# A helical minibinder on the surface of YjhB

The starting design was a 72-residue minibinder that laid two helices and the loop between them against the bacterial ADP-ribose pyrophosphatase YjhB, a member of the NUDIX family. Binding was never measured, and all structures and outcomes described here were computed.

Target sequence: MKPTVSCVFVCHDGAGRILLAKRSEQARDEPGTWDCGAGALEFGETFEAAVTREVIEEYTAVPQAIEELGVRNVLREDPPSHWVAVIFAVRVDPAEVRIGEPHKFDALTWCTPDDLPSPRHSQLDATLALLHW

Starting binder sequence: SEVEAAVRELVAEAEKDEEATLPEAALEVIRQLQKRGLLDLRDSDSEEGRAIARRVARALRAAREERERRRQ

The predicted pose of the binder on its target:
């Protein structure tokens, strides 16, 4: 088995707020938890193209700026899986943001990193630790 | 400009499918612009490409608002 690459993106307004989405109660893993966005890197995509596509798909917004924050390994068991998460901060215009995939997300919220909603996806805190602003 | 004309053309074509969601229409227009060499999203040079993609999204929103007004 080989690891899969995920582009993980923390959308933000450029003024200290980040965008979180509540995972659908129908989600296979961690339903009803708050998370940032993520999607698999497709064959042949650059990171810029993949992140742009995913932000459009998930939030109906087009990135104004994309910054690479770092890379994490995410290892799970039962069943075993290995994701390489390439993590980005993405500035968006809050006025453009809507739920783009209502089957995946039940709600959106803008929050500060020190006042986060609960419950949170298991990987979210580690992702947010890479923010430097 | 060539890009502005292509965006108008492709948005009009994409909006013929009234069942497409905004993301679906936007990504189709973006793909067509990339095929024409009018939009590029390279890892080290994507600012202009993103600006064109934002123009596409704005044009699609405007077209949809106009369509909704005509249906009222």
């Amino acid at each position: 088995m080989k690891p899969t690459v995920s582009c993980v993106f923390v959308c933000h307004d450029g003024a200290g707020r980040i965008l979180l989405a509540k995972r659908s109660e129908q989600a296979r893993d961690e339903p009803g938890t708050w998370d940032c966005g993520a999607g698999a890197l497709e064959f042949g995509e650059t990171f810029e193209a993949a992140v742009t596509r995913e932000v459009i798909e998930e939030y109906t917004a087009v990135p104004q700026a994309i910054e690479e924050l770092g890379v994490r390994n995410v290892l799970r068991e039962d069943p075993p899986s290995h994701w390489v998460a390439v993590i980005f901060a993405v500035r968006v215009d809050p006025a453009e943001v809507r739920i783009g995939e209502p089957h995946k997300f039940d709600a959106l919220t803008w929050c500060t990193p020190d006042d986060l909603p609960s419950p949170r996806h298991s990987q979210l805190d580690a992702t947010l630790a890479l923010l430097h602003w | 400009s060539e890009v502005e004309a292509a965006v108008r053309e492709l948005v009009a074509e994409a909006e013929k499918d009234e069942e497409a969601t905004l993301p679906e229409a936007a990504l189709e227009v973006i793909r067509q612009l990339q095929k024409r060499g009018l939009l590029d999203l390279r890892d080290s040079d994507s600012e202009e490409g993103r600006a064109i993609a934002r123009r596409v999204a704005r044009a699609l929103r405007a077209a949809r608002e106009e369509r909704e007004r005509r249906r009222q």

From the binder's second helix, P23 rested on target I56 and T60, and L27 lay against target R53, I56 and E57. In the loop, binder L41 packed against target A49 and T52 and made a backbone hydrogen bond to T46, while binder D43 sat against target T46 and F47.

Along the third helix, binder S46 and R50 converged on target E48, and binder R54 and R61 hydrogen-bonded to the target backbone at P63 and T60, respectively. Each round tested one mutation in the parent, meaning the best design up to that point.

## The loop and the start of the third helix

In round 1, D43T in the binder's loop was predicted to disfavor binding to the target. Besides touching target T46 and F47, the aspartate had hydrogen-bonded to the backbone of F47 and E48, whereas threonine only grazed T46. Binder L41 also lost its hydrogen bond and its packing against target A49 and T52. That lost packing may have outweighed new contacts from binder P23, A53 and R54 to target E57, V62 and E96, respectively. The parent was kept.

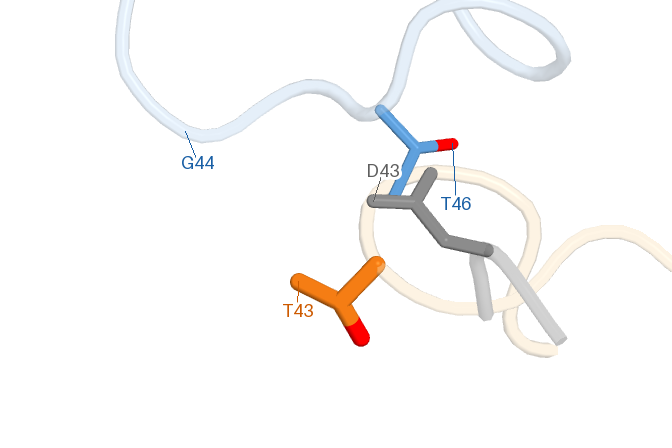
D43T near target G44 and T46, with the parent overlaid on the new pose, the old side chain in gray, the new one in orange and target residues in blue. Dashes in these pictures mark polar contacts in a single prediction; a bond that most other predictions lack is treated as absent in the text.

In round 2, the binder carrying D45V showed a large loss of predicted affinity compared with the parent. This loop aspartate had made no consistent contact with the target, yet the valine variant could not be placed reliably and was dropped. The contacts did not explain the result, although a β-branched residue may have suited the loop's shape poorly.

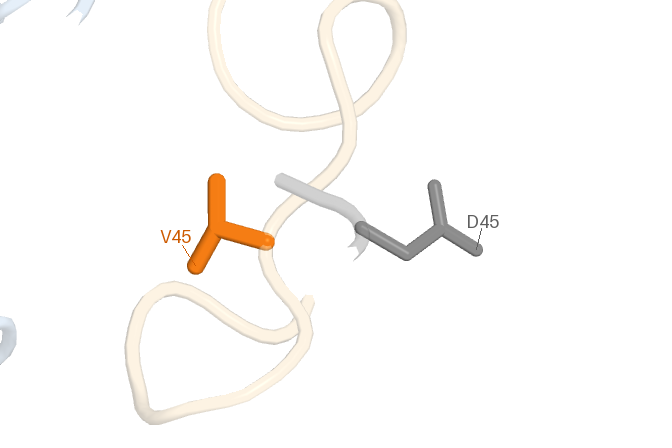
D45V, with the parent overlaid on the new pose and no target residue near enough to draw.

Round 3 tested S46T, and predicted affinity was severely compromised. The serine had touched target E48 and hydrogen-bonded to it, but with threonine the position of the binder became uncertain. Since both residues carry a hydroxyl, the added methyl group was the likely difficulty, and serine stayed.

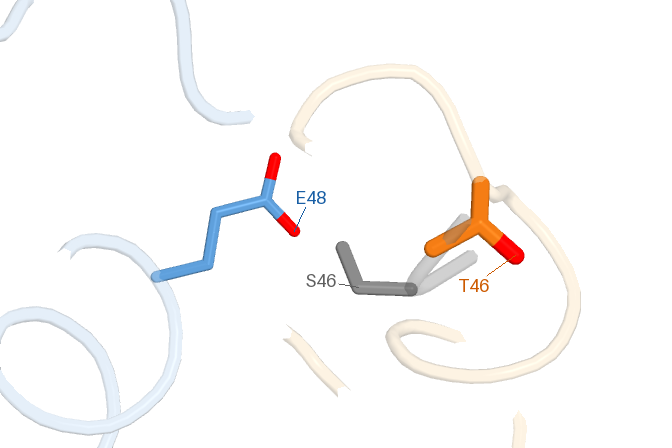
S46T beside target E48.

## The second helix and its adjoining loop

P23V, in round 4, left the binder's modelled hold on the target much looser than the parent's. Proline had fitted against target I56 and T60, while valine gave no dependable binding arrangement. The ring may have supplied both a compact nonpolar surface and a backbone restraint that valine, despite its similar size, could not reproduce.

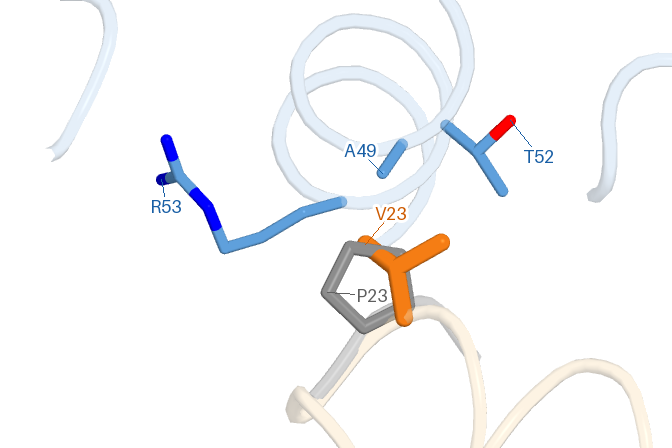
P23V with target A49, T52 and R53, the parent superimposed on the new pose.

According to the prediction in round 5, L27Y made the binder far worse at holding the target. Leucine had covered target I56 and the neighboring R53 and E57, charged residues whose side chains also offer hydrocarbon surface. The tyrosine variant found no well-defined position, perhaps because a broad, rigid ring did not match that patch. The starting design remained the parent.

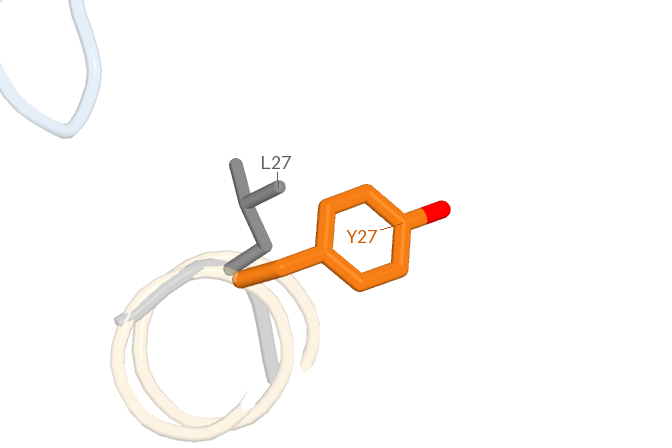
L27Y, with the parent superimposed on the new pose and no target residue within drawing range.

Round 6 returned to the loop with D43H, which was predicted to disfavor binding. Histidine kept none of the aspartate's contacts with target T46, F47 and E48, and binder S46 lost its hydrogen bond to target E48, although binder P23 gained contact with target E57. As with threonine at position 43, binder L41 came away from target A49 and T52, suggesting a shared cause. The mutation was set aside.

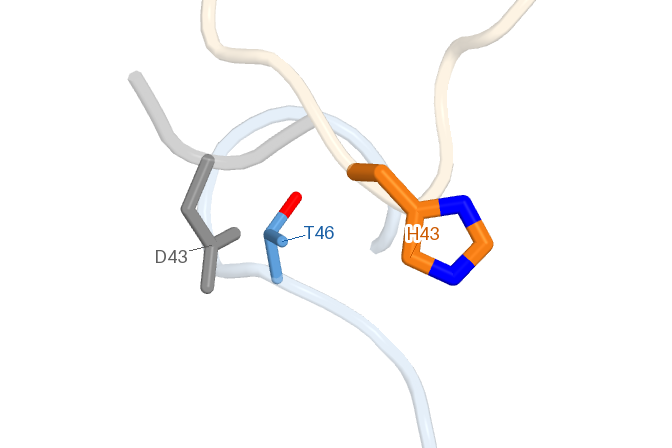
D43H near target T46, with the parent overlaid on the new pose.

In round 7, the binder carrying L27S showed a steep loss of computed affinity relative to the parent. Leucine's packing across target R53, I56 and E57 gave way to an unresolved interface. Serine was probably too short and polar to cover that surface, and together with tyrosine it pointed to a need for a medium-sized aliphatic side chain.

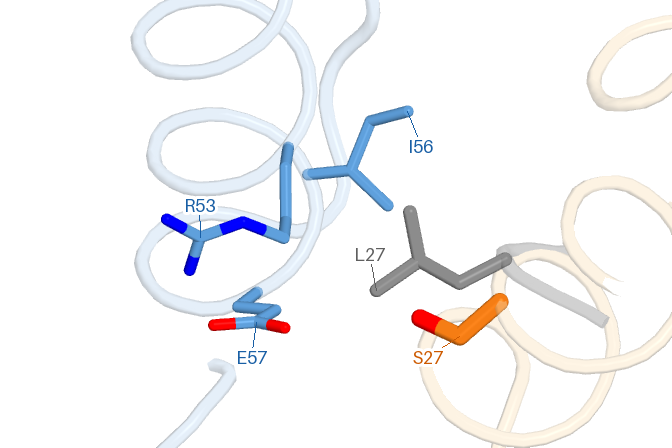
L27S facing target R53, I56 and E57.

For P23R, in round 8, predicted affinity was badly compromised. Where proline had met target I56 and T60, arginine produced no trustworthy fit. Although the acidic target E57 lay nearby, a long, flexible cation apparently could not stand in for the compact ring.

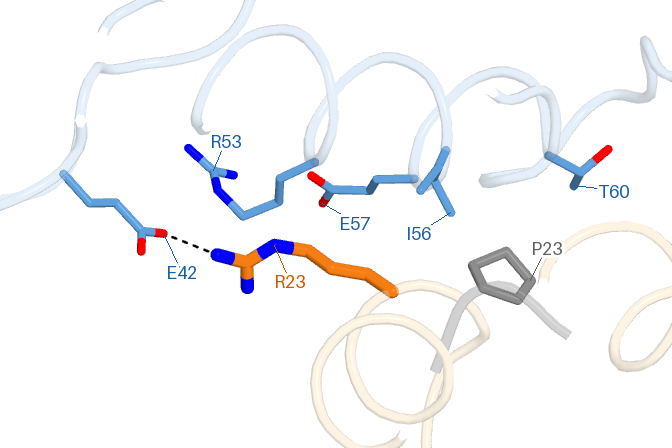
P23R among target E42, R53, I56, E57 and T60.

In round 9, P23Y left the predicted grip on the target far looser than the parent's. Tyrosine offered more surface than proline had presented to target I56 and T60, but the complex was poorly defined. Branched, charged and aromatic replacements had now fared alike, which suggested that proline's own geometry mattered. The parent was still unchanged.

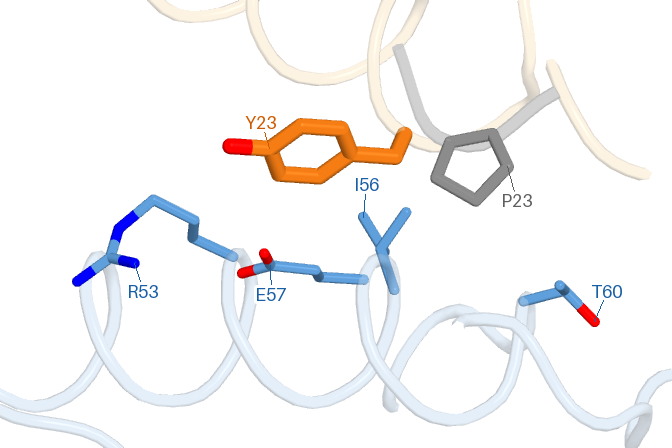
P23Y with target R53, I56, E57 and T60.

According to the prediction in round 10, D43S made the binder better at holding the target, and this variant became the parent. Serine gave up the aspartate's contacts with target T46, F47 and E48 and formed no lasting ones of its own. Binder L41 lost its backbone hydrogen bond, and binder S46 stopped packing against target E48 while remaining hydrogen-bonded to it. In exchange, binder P23 reached target G100, and binder R50 and R61 added hydrogen bonds to the backbone of target P63 and to target T60, respectively.

Unlike threonine and histidine, serine preserved the packing of binder L41 against target A49 and T52. Its small size may have let the binder settle without dislodging that leucine.

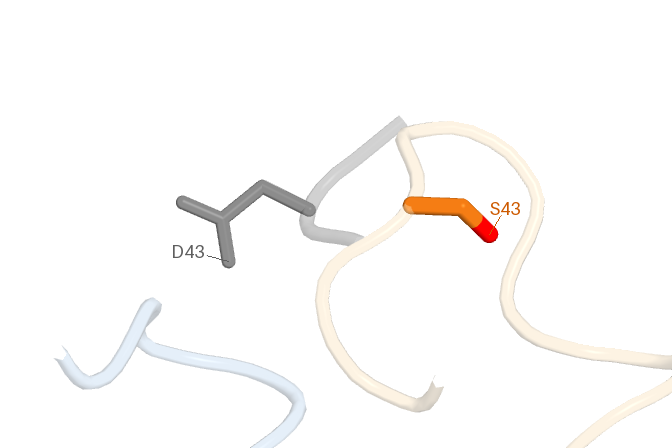
D43S, with the previous binder overlaid on the new pose and no target residue close enough to show.

## Along the third helix

In round 11, R50L on the binder's contact face was predicted to disfavor binding strongly. The arginine had formed a salt bridge with target E48 while lying against target P63 and hydrogen-bonding to its backbone. Leucine could supply neither polar interaction, which plausibly explained why the variant had no reliable placement. It was not carried forward.

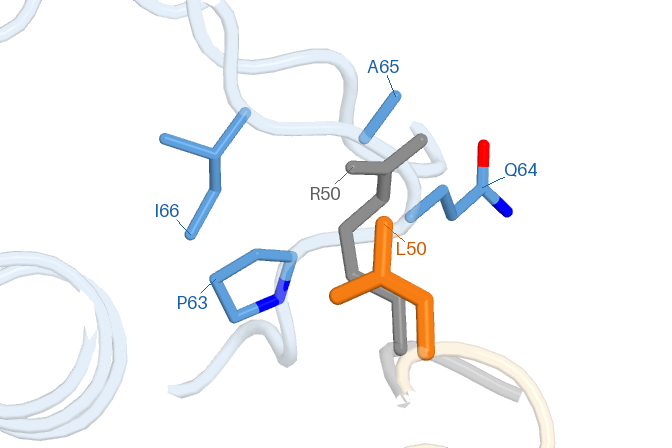
R50L near target P63, Q64, A65 and I66, with the parent superimposed on the new pose.

In round 12, the binder carrying A53I showed a large drop in predicted affinity from the parent. Alanine had only brushed target V62, but enlarging it left the binding mode in doubt. A bulky, branched side chain may have held the helix too far from the target, and alanine was retained.

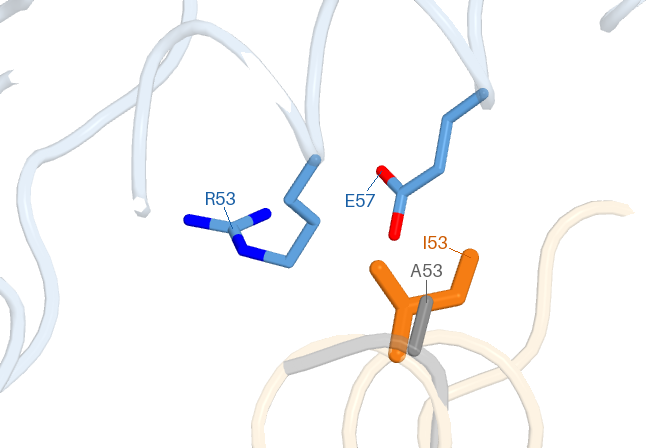
Binder mutation A53I with target R53 and E57, the parent overlaid on the new pose.

With S46R, in round 13, computed affinity was heavily compromised. The serine had hydrogen-bonded to target E48, and although arginine could in principle pair with that carboxylate, no convincing complex emerged. Crowding was a possible cause, since binder R50 already engaged the same glutamate.

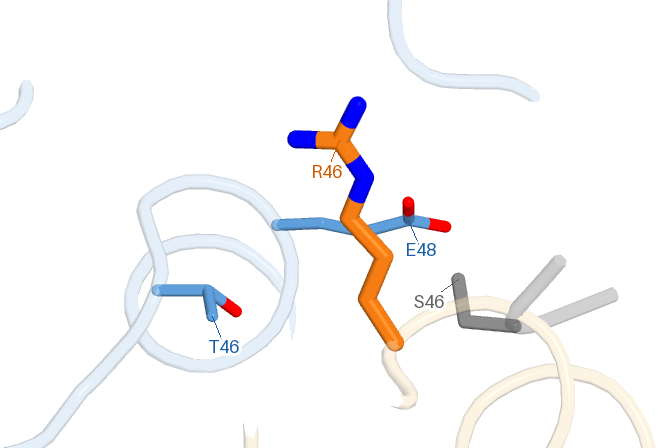
Binder mutation S46R beside target T46 and E48.

S46Q, in round 14, left the expected hold on the target much looser than the parent's. Glutamine can donate a hydrogen bond, as serine had to target E48, yet the variant lacked a settled position. Taken with threonine and arginine, it implied that this site needed a very small donor. The D43S design remained the parent.

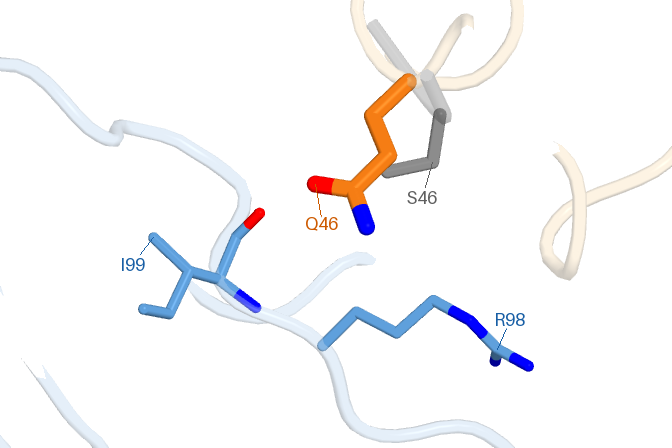
S46Q with target R98 and I99, the parent superimposed on the new pose.

In round 15, R61G was predicted to make the binder far worse at holding the target. The arginine had hydrogen-bonded to the backbones of target T60 and E96, bonded to the T60 side chain and leaned on E96. With glycine, the binder could not be located with any certainty. Losing that network was the likely cause, though glycine may also have weakened the helix.

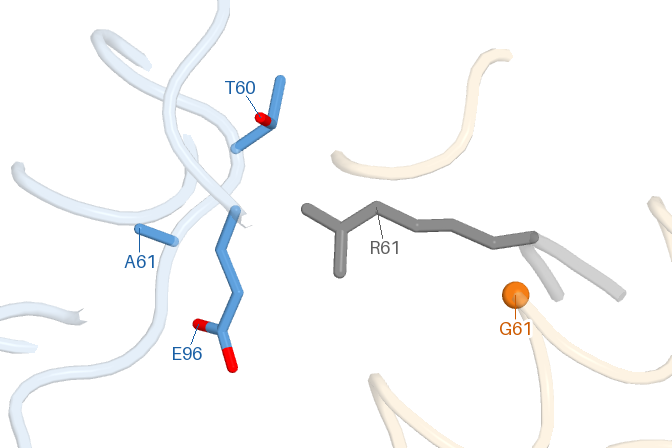
R61G opposite target T60, A61 and E96.

In round 16, R50F was computed to work strongly against binding. Phenylalanine might have replaced the arginine's packing against target P63, but it could restore neither the hydrogen bond there nor the salt bridge to target E48. The interface was again ill-defined, suggesting that nonpolar bulk was not enough.

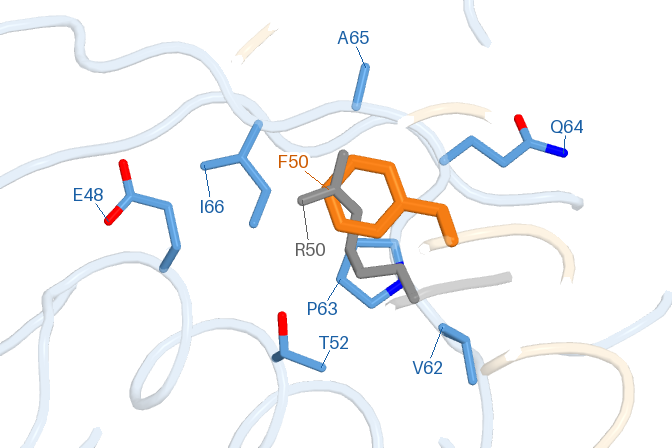
R50F surrounded by target E48, T52 and the stretch from V62 to I66.

In round 17, the binder carrying R50D showed a sharp loss of modelled affinity compared with the parent. Aspartate put a short, negative side chain where arginine had bridged target E48 and the P63 backbone, and no credible arrangement resulted. Repulsion may have contributed, but the feature shared with leucine and phenylalanine was the missing guanidinium group. The parent kept both R50 and R61.

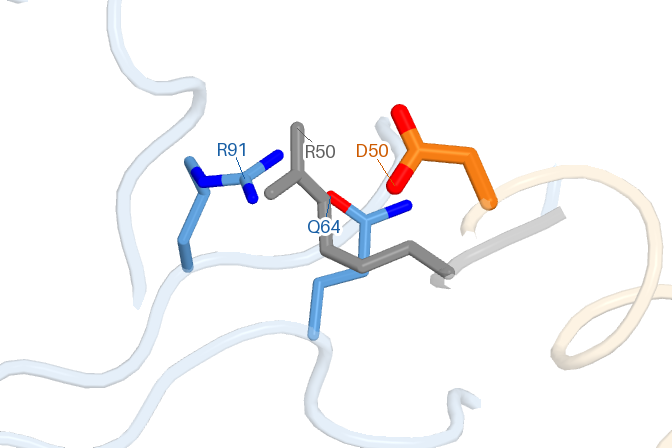
R50D with target Q64 and R91, the parent overlaid on the new pose.

## Around target I56

Round 18 tested A26M in the binder's second helix, and predicted affinity was greatly improved. Alanine had scarcely reached target I56, whereas methionine packed against it, joining binder P23 and L27. Binder R50 also gained contact with target V62. The flexible, nonpolar side chain probably filled space that alanine had left open, and the mutation was kept.

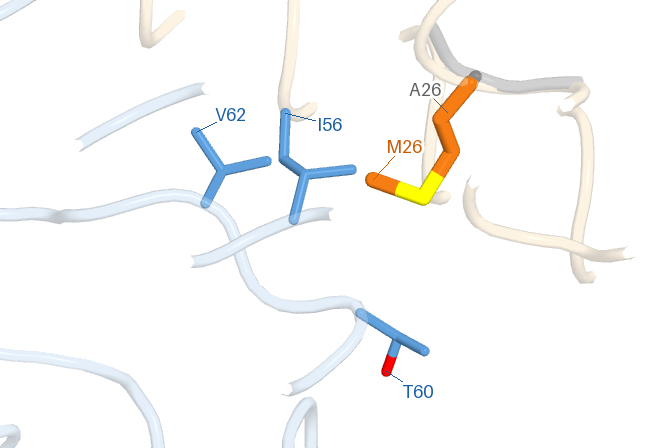
A26M with target I56, T60 and V62.

## What YjhB asks of a binder

The best design overall carried D43S and A26M. It ranked far above the start in predicted binding, and its interface was modelled with confidence.

Final binder sequence: SEVEAAVRELVAEAEKDEEATLPEAMLEVIRQLQKRGLLDLRSSDSEEGRAIARRVARALRAAREERERRRQ

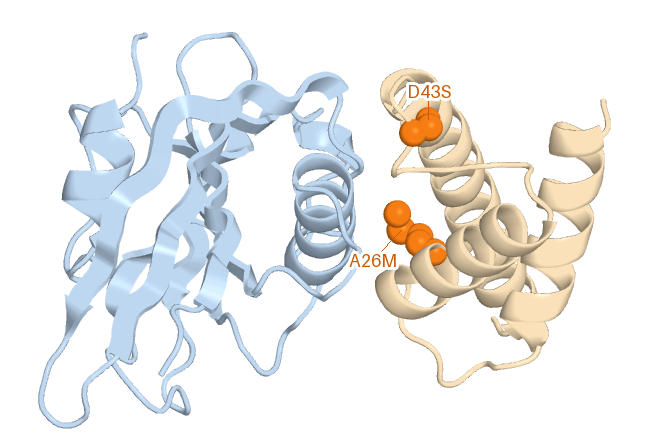
The whole final complex, with the target in pale blue, the binder in pale orange and the side chains that differ from the start as orange spheres.

The predictions favored closely fitted nonpolar cover for target I56, supplied by proline at binder position 23, methionine at 26 and leucine at 27. On the third helix they favored a small hydrogen-bond donor, serine, at 46 and arginine at 50, both directed at target E48. Binder R50, R54 and R61 also bonded to the target backbone, although R54 was never varied. In the loop, serine was preferred at 43, apparently because it let binder L41 stay against target A49 and T52 while other contacts formed, and aspartate was preferred to valine at 45.

The predictions argued against replacing binder P23, putting an aromatic or small polar residue at 27, using threonine or histidine at 43, adding bulk at 46 or 53, and removing the arginine at 50 or 61. Among the variants tried, extra hydrophobic bulk was favored only at position 26, where it met target I56 and left the polar contacts in place.